Engineer: The target is the 2-oxoglutarate dehydrogenase E1 component/KDG C-terminal domain-containing protein from Collibacillus ludicampi.

Target sequence: MRVLDDPYTANNGKEVERLILCTGKVAIDLSAALETGAFATNRLAIVRVEQLYPFPQDDLLQVLKRYPRLREVVWVQEEPKNMGAWMYMQPRLQALIHTPLRYIGWPERSSPAEGMADVHEGNQKQIIDKTLNFD

Starting minibinder sequence: MTYDERLLRYLSEAHRAAAAELRRRKEAKGYRAFLERRGDRVAVIARRDRDGRRRTDTYLMRVR

This is the structural model for those sequences.
């Protein structure tokens, strides 16, 4: 299965307003955060993209059909903007959707000297909060 | 015992505290909050009706 849809919203996709696309460990962290009860679940869907190449266009189109009321699509990653999958995914996702496409993750980095590479846990929480605190 | 009180007994102490905080926060914003059993989870549902529009926020907490 190249794209895994969100089990929390399978019953009513019409309430979903934010589609969250992610891969790897961040998907697990987002799901764990939802289990704490801290974030409303009914207006967002977390969809895991298990395979980036070749681009899973047909699977993503099927997912998009389940959520007819989306206001935005968000790509979430834990890597800096230029060091994760965003640069590959952005043009391909933008071609599929008619909503705004947002990035949530670290800003661009050119070298370790430009950032605080070791402030991991605080930054992880900020990414999770920004992704799930949808209002 | 009320229905909500019965549902709270299925939750861990941490989840009961989270539910209470959610209710307080959402009610301060004009929502009505209530609990509902949904399989192996308890939902805290906050709902506000305004000008013919309904806003619902649903928070899920696993039963212990």
């Amino acid at each position: 299965m190249r794209v895994l849809d969100d089990p929390y919203t399978a019953n009513n996709g019409k309430e979903v307003e934010r589609l969250i696309l992610c891969t790897g460990k961040v998907a697990i962290d987002l799901s764990a955060a939802l289990e704490t009860g801290a974030f409303a679940t009914n207006r967002l869907a977390i969809v895991r993209v298990e395979q980036l190449y070749p681009f899973p266009q047909d699977d993503l189109l099927q997912v998009l059909k389940r959520y007819p009321r989306l206001r935005e699509v968000v790509w979430v990653q834990e890597e800096p903007k230029n060091m994760g999958a965003w640069m590959y995914m952005q043009p391909r996702l933008q071609a599929l959707i008619h909503t705004p496409l947002r990035y949530i993750g670290w800003p661009e980095r050119s070298s370790p000297a430009e950032g605080m590479a070791d402030v991991h846990e605080g930054n992880q929480k900020q990414i999770i909060d920004k992704t799930l605190n949808f209002d | 015992m009320t229905y909500d009180e019965r549902l709270l007994r299925y939750l861990s102490e941490a989840h009961r505290a989270a539910a209470a905080e959610l209710r307080r926060r959402k009610e301060a914003k004009g929502y009505r909050a209530f609990l509902e059993r949904r399989g192996d989870r308890v939902a805290v549902i906050a709902r506000r009706d305004r000008d013919g529009r309904r806003r619902t926020d649903t928070y899920l907490m696993r039963v212990r």

Analyst: All structures and binding effects here come from computation rather than measurement.

Engineer: The first mutant combines A18G and D57E. In the binder's second helix, A18 grazes target T36, while D57, on the third strand, lies against target A40 and forms a salt bridge with R43. What happens?

Analyst: The pair is predicted to be strongly deleterious, with no reliable binding pose. Glycine may loosen the helix, or the longer glutamate may fit poorly, but their effects cannot be separated.

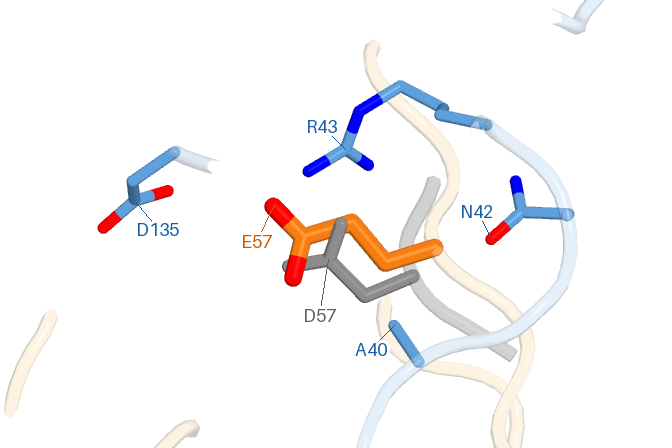
D57E laid onto the parent pose near target A40, N42, R43 and D135, with the old side chain gray, the new one orange and target residues blue. Only one of the repeated predictions is pictured each time, with dashes for its possible hydrogen bonds; the description keeps to bonds found in a majority of the models.

Engineer: What about M61S? That methionine, also on the third strand, rests against target G37.

Analyst: The modelled interface deteriorates sharply, and the binder has no convincing placement. Glycine leaves its backbone exposed, and serine is probably too short and polar to cover it as methionine does.

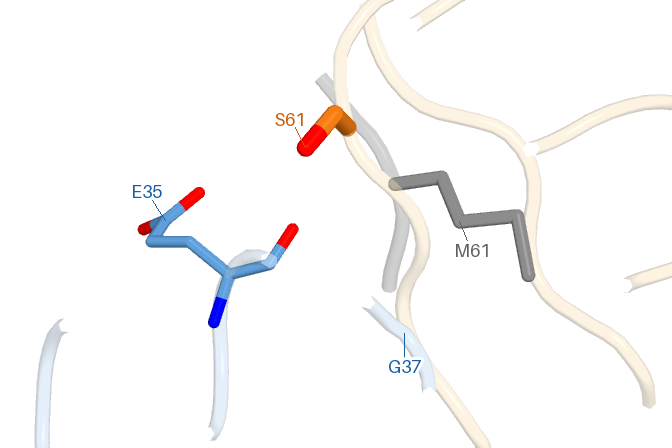
M61S laid onto the parent pose beside target E35 and G37.

Engineer: Binder L22, in the second helix, only brushes target G37. How does L22F fare?

Analyst: It is predicted to be neutral. The ring contacts target G37, F39 and A40, and the pose shifts. Binder R25 reaches target A38, and binder Y59 trades packing on target A38 and F39 for hydrogen bonds to the L34 and E35 backbone. Binder R41 loses its salt bridge to target E35. Gains and losses seem to cancel.

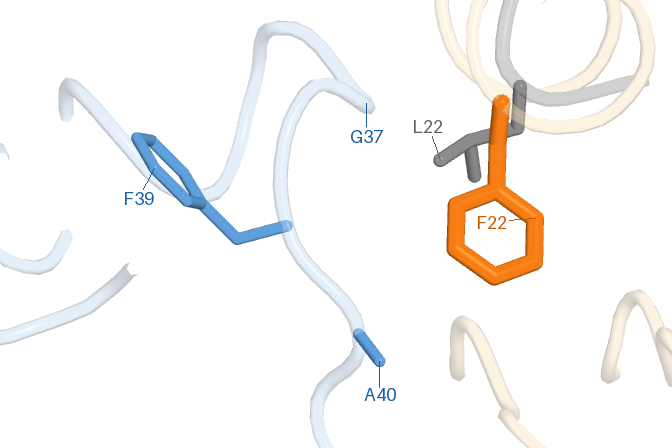
L22F near target G37, F39 and A40, with the old binder laid onto the new pose.

Engineer: And T58N? This third-strand threonine pairs backbone to backbone with target T41, hydrogen-bonds to T41 and N42, and leans on N42.

Analyst: The modelled interface deteriorates, leaving the pose uncertain. Threonine's branched side chain favors an extended strand, so asparagine may hold the backbone less well for pairing.

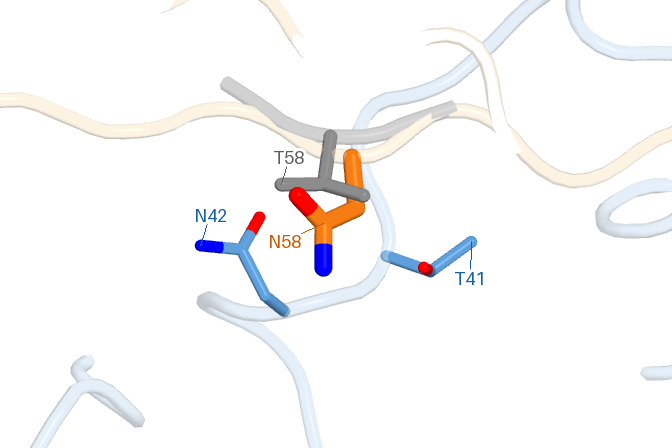
T58N beside target T41 and N42.

Engineer: Take R41A with L60Y. Binder R41, on the second strand, touches target Y8 and forms a salt bridge with E35. Binder L60, on the third, also touches that tyrosine.

Analyst: Together they are predicted to be neutral. Binder A41 makes no lasting contact, Y60 still meets target Y8, and binder T58 loses one hydrogen bond to target T41. The arginine's salt bridge looks dispensable, though one mutation could be compensating for the other.

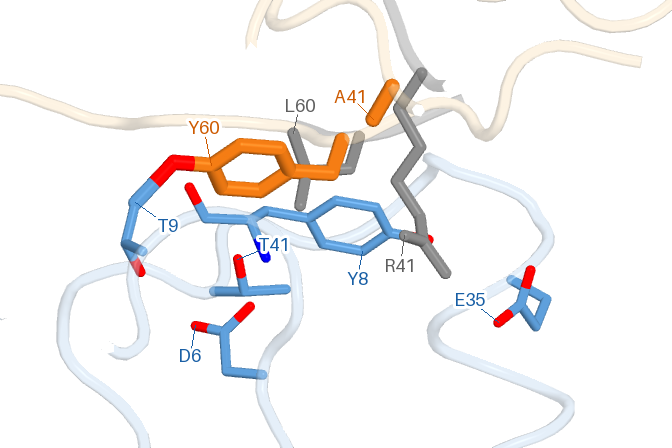
R41A and L60Y near target D6, Y8, T9, E35 and T41.

Engineer: In the binder's second helix, H15 hydrogen-bonds to the backbone of target E35. What does H15K do?

Analyst: The prediction is deleterious, without a dependable pose. Lysine can donate hydrogen bonds too, but its long, flexible chain may suit this spot less than a compact polar ring.

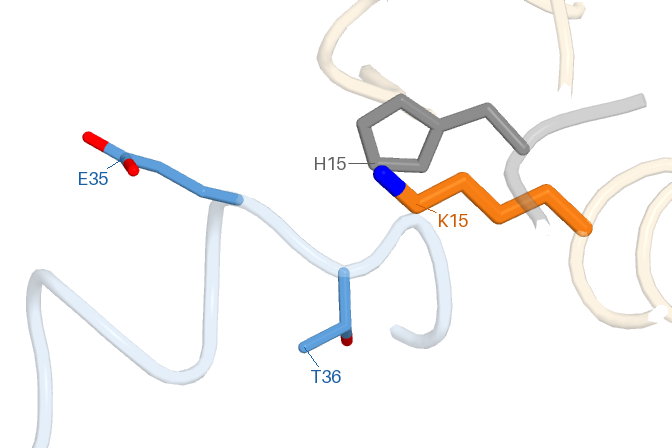
H15K near target E35 and T36.

Engineer: Suppose binder A18, with its faint contact to target T36, changes alone, as A18S?

Analyst: The modelled interface deteriorates, and no clear pose emerges. So light a contact explains little. Serine, like glycine, favors helices less than alanine, so the cost may lie in the binder's own structure.

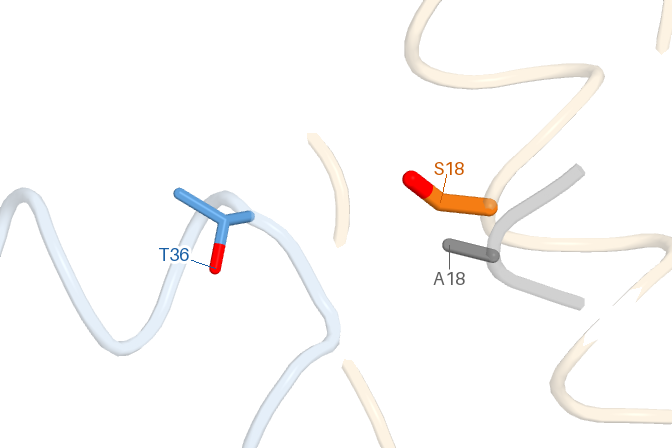
A18S beside target T36.

Engineer: How about L22N with D57N? The leucine skims target G37, and the aspartate contacts target A40 and pairs with R43.

Analyst: This mutant is predicted to be highly deleterious and has no trustworthy pose. It puts a weak helix former at 22 and removes the charge at 57, and either could be responsible.

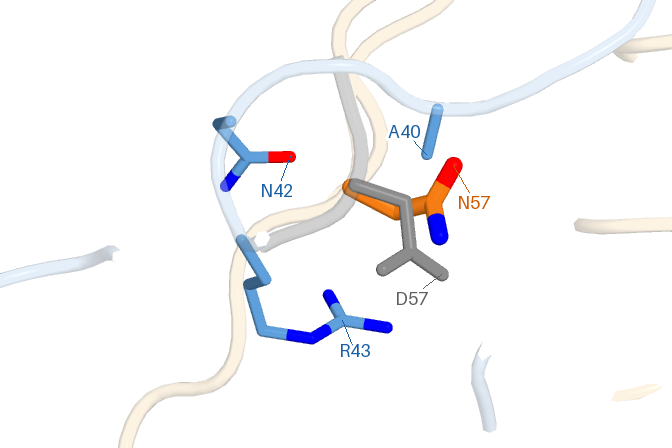
D57N laid onto the parent pose near target A40, N42 and R43.

Engineer: What of R41L, replacing the binder arginine that touches target Y8 and pairs with E35?

Analyst: The modelled interface improves, and this becomes the parent sequence. Leucine gives up the salt bridge but still packs against target Y8, to which binder R62 gains a hydrogen bond. A compact nonpolar side chain plausibly suits that aromatic ring better than a flexible, charged one.

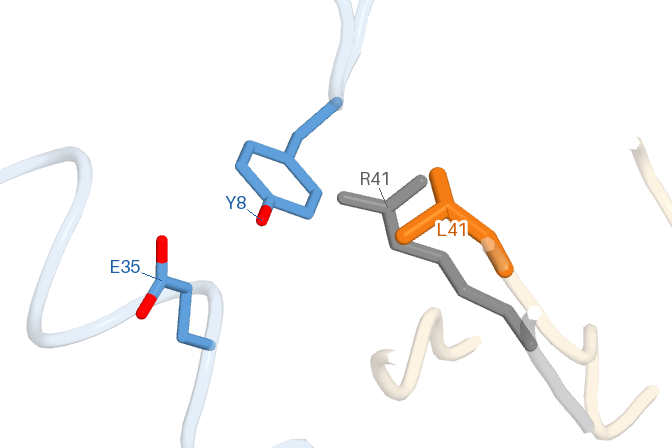
R41L near target Y8 and E35.

Engineer: Binder K26, in the second helix, has no consistent contact with the target. What comes of K26Y?

Analyst: It is predicted to be beneficial and joins R41L in the parent sequence. The tyrosine makes no consistent contact either, so the effect is presumably indirect. Binder L41 and R62 now pack against target E35, with R62 also pairing with its backbone. Meanwhile, the binder loses the H15 and R62 hydrogen bonds to target E35 and Y8, respectively, and D57's packing on target A40.

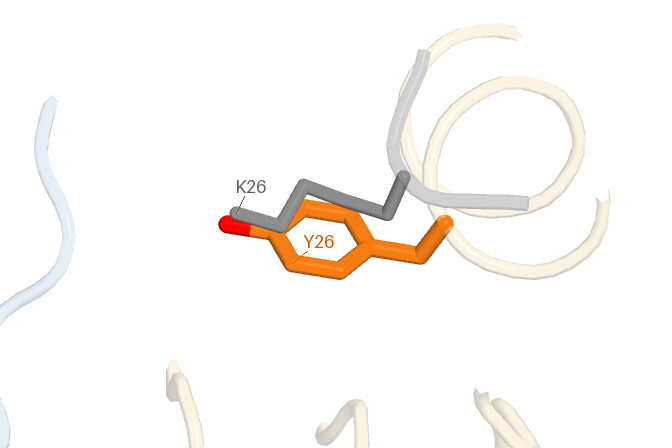
K26Y, with no target residue close enough to be drawn.

Engineer: Consider D57E with R62L. Binder D57 forms a salt bridge with target R43. Binder R62, on the same strand, holds target E35 through packing, a salt bridge and a backbone hydrogen bond.

Analyst: The modelled interface deteriorates badly. Binder E57 keeps its salt bridge, but L62 retains only the backbone bond, and binder T56 loses its hydrogen bond to target R43. The lost charge pair at 62 is a plausible cause, although glutamate may contribute.

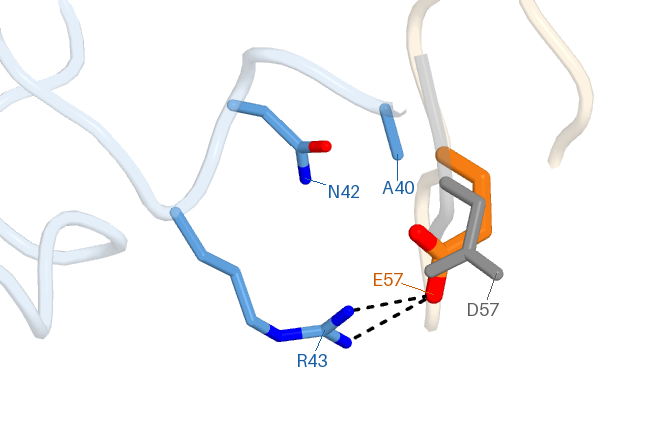
D57E near target A40, N42 and R43.

Engineer: And D57N by itself, at that salt bridge to target R43?

Analyst: A large deleterious effect is predicted. Asparagine still hydrogen-bonds to the arginine, but without the charge attraction, which this parent sequence appears to need.

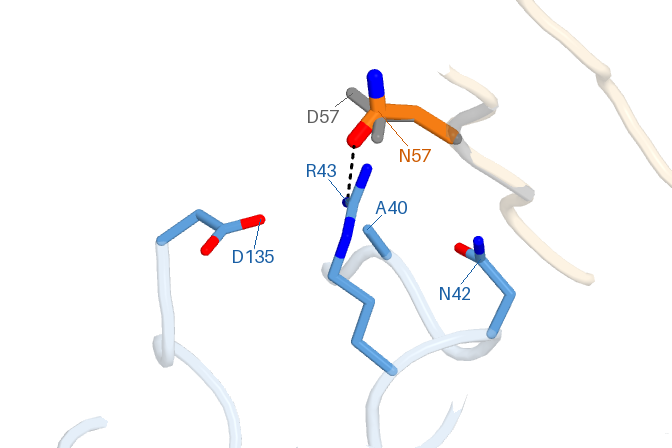
D57N near target A40, N42, R43 and D135.

Engineer: What if the only mutation is R62N, where the binder's arginine grips target E35 with both side chain and backbone?

Analyst: Here the modelled interface deteriorates severely. As with leucine, only the backbone bond survives, suggesting that arginine's reach and charge matter in this pose.

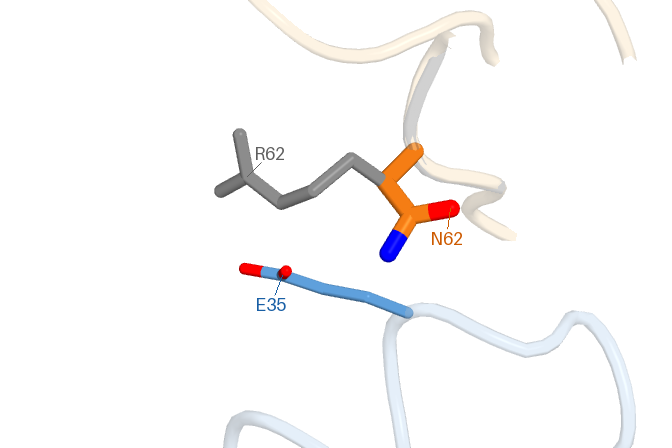
R62N beside target E35.

Engineer: Binder V63 sits in the loop after the third strand, with no regular target contact. Does V63I matter?

Analyst: It comes out neutral in the prediction, so valine stays. Isoleucine is chemically similar and likewise makes no stable contact.

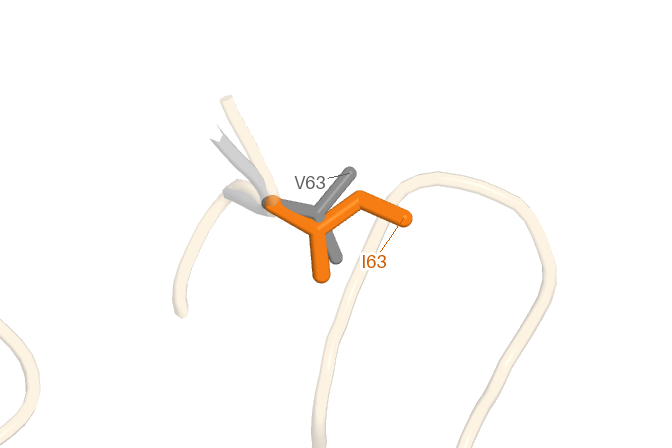
V63I, with no target residue near enough to show.

Engineer: Now D57N with Y59H. Binder D57 pairs with target R43, while Y59, on the same strand, lies across the target loop from G37 to A40.

Analyst: The combination is predicted to be beneficial, and both mutations enter the parent sequence. Binder H59 hydrogen-bonds to the backbone of target G37, F39 and A40 and packs against the last two. Binder N57 touches target A40 and hydrogen-bonds to R43. Binder H15 regains its bond to target E35, while L41's contact with that glutamate goes, as does one hydrogen bond each from binder T56 and T58.

Since D57N alone is strongly deleterious, histidine makes the difference, probably by satisfying the loop's exposed backbone. Whether it would help with aspartate retained is unknown.

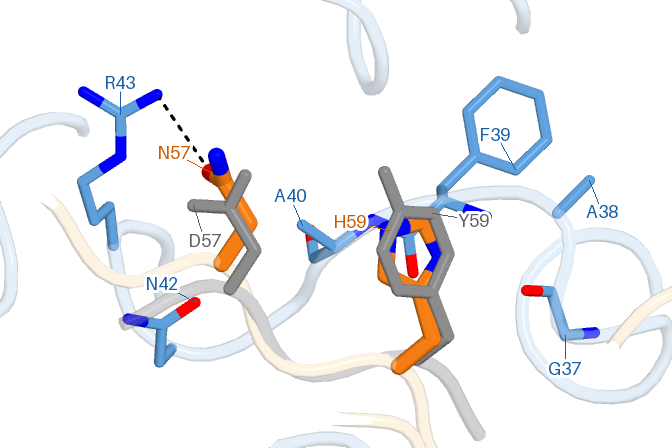
Y59H and D57N beside target G37, A38, F39, A40, N42 and R43.

Engineer: How does T56S with R62M do? On the binder's third strand, T56 makes a backbone hydrogen bond with target N42, and R62 now only grazes target P7 and Y8.

Analyst: The modelled interface deteriorates greatly. Serine keeps the bond, and methionine has no persistent contact. Such small contact changes don't explain the drop, and neither mutation can be singled out.

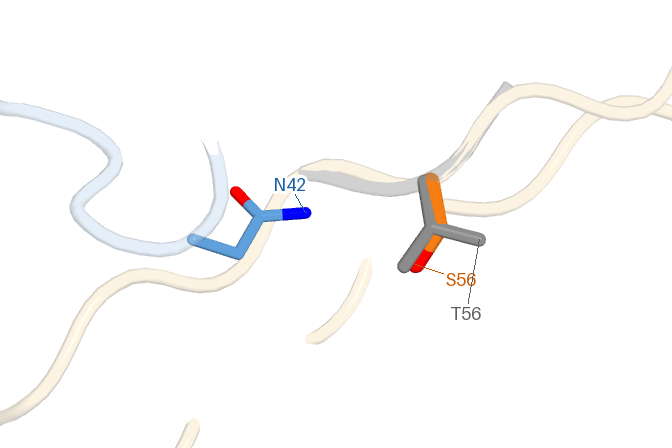
T56S beside target N42.

Engineer: What about H15F with N57Y? Binder H15 bonds to the target's E35 backbone, and N57 touches target A40 and bonds to R43.

Analyst: They are predicted to be strongly deleterious. Binder F15 loses contact, Y57 keeps only the packing on target A40, and H59 loses its bond to that alanine. The binder gains contacts from L41, T58 and H59 to target E35, T41 and G37, respectively, but these apparently cannot offset the lost hydrogen bonds.

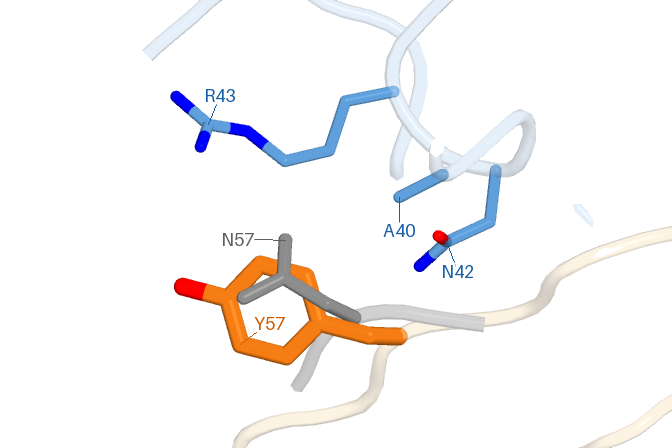
N57Y near target A40, N42 and R43.

Engineer: Binder H59 has backbone partners at target G37, F39 and A40, and packs on the latter two. What does H59L do?

Analyst: The modelled interface deteriorates steeply, with no credible pose. Leucine's side chain cannot hydrogen-bond, which supports the idea that this loop rewards a polar partner.

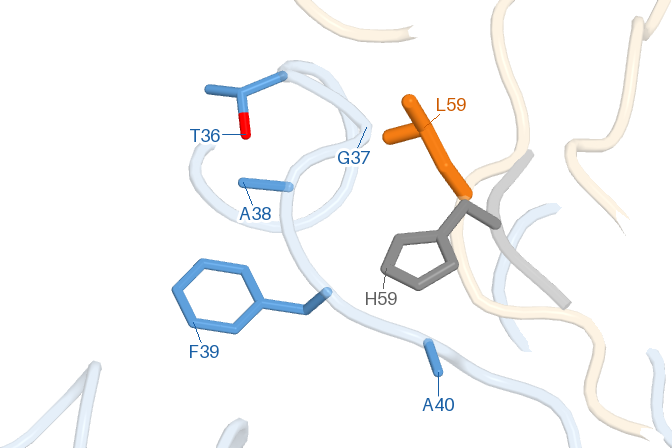
H59L laid onto the parent pose near target T36, G37, A38, F39 and A40.

Engineer: And H15F alone, at the histidine bonded to the target's E35 backbone?

Analyst: It is predicted to be highly deleterious even without N57Y. Phenylalanine lacks histidine's ring nitrogens and holds no contact. Lost polarity or added bulk may be responsible; the hydrogen bond may not be everything, since the K26Y mutant improves without it.

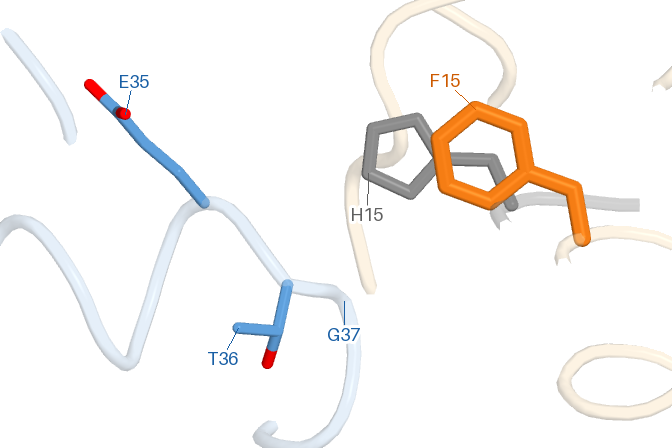
H15F near target E35, T36 and G37.

Engineer: Which design is best overall?

Analyst: The one carrying K26Y, R41L, D57N and Y59H. It is predicted to be far better than the start, with a confidently modelled interface.

Final sequence: MTYDERLLRYLSEAHRAAAAELRRRYEAKGYRAFLERRGDLVAVIARRDRDGRRRTNTHLMRVR

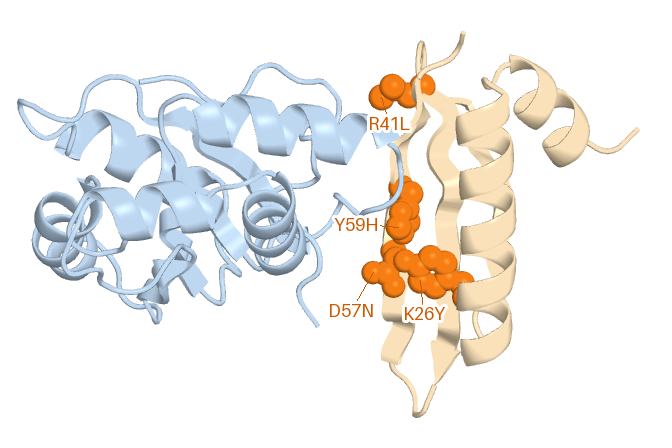
The final complex, with the target pale blue, the binder pale orange and side chains that differ from the start as orange spheres.

Engineer: So what does this target want from a binder?

Analyst: The predictions favor a strand running along the target's G37 to R43 loop. Binder T56 and T58 supply backbone hydrogen bonds to target N42, with T58 also pairing with T41. Position 59 favors histidine, a polar ring for the loop's backbone, and 61 a long nonpolar side chain over target G37. Facing target R43, position 57 favors aspartate when 59 is tyrosine, but accepts asparagine alongside histidine.

Leucines at binder 41 and 60 cover target Y8. The helix favors histidine at 15, near the target's E35 backbone, alanine at 18 and, for unclear reasons, tyrosine at 26. Arginine is the safest choice at 62, since every mutant replacing it deteriorates.

The predictions argue against lysine or phenylalanine at 15, serine at 18 or 61, asparagine at 58 or 62, and leucine at 59. Extra packing alone, as at 22, brings no predicted gain.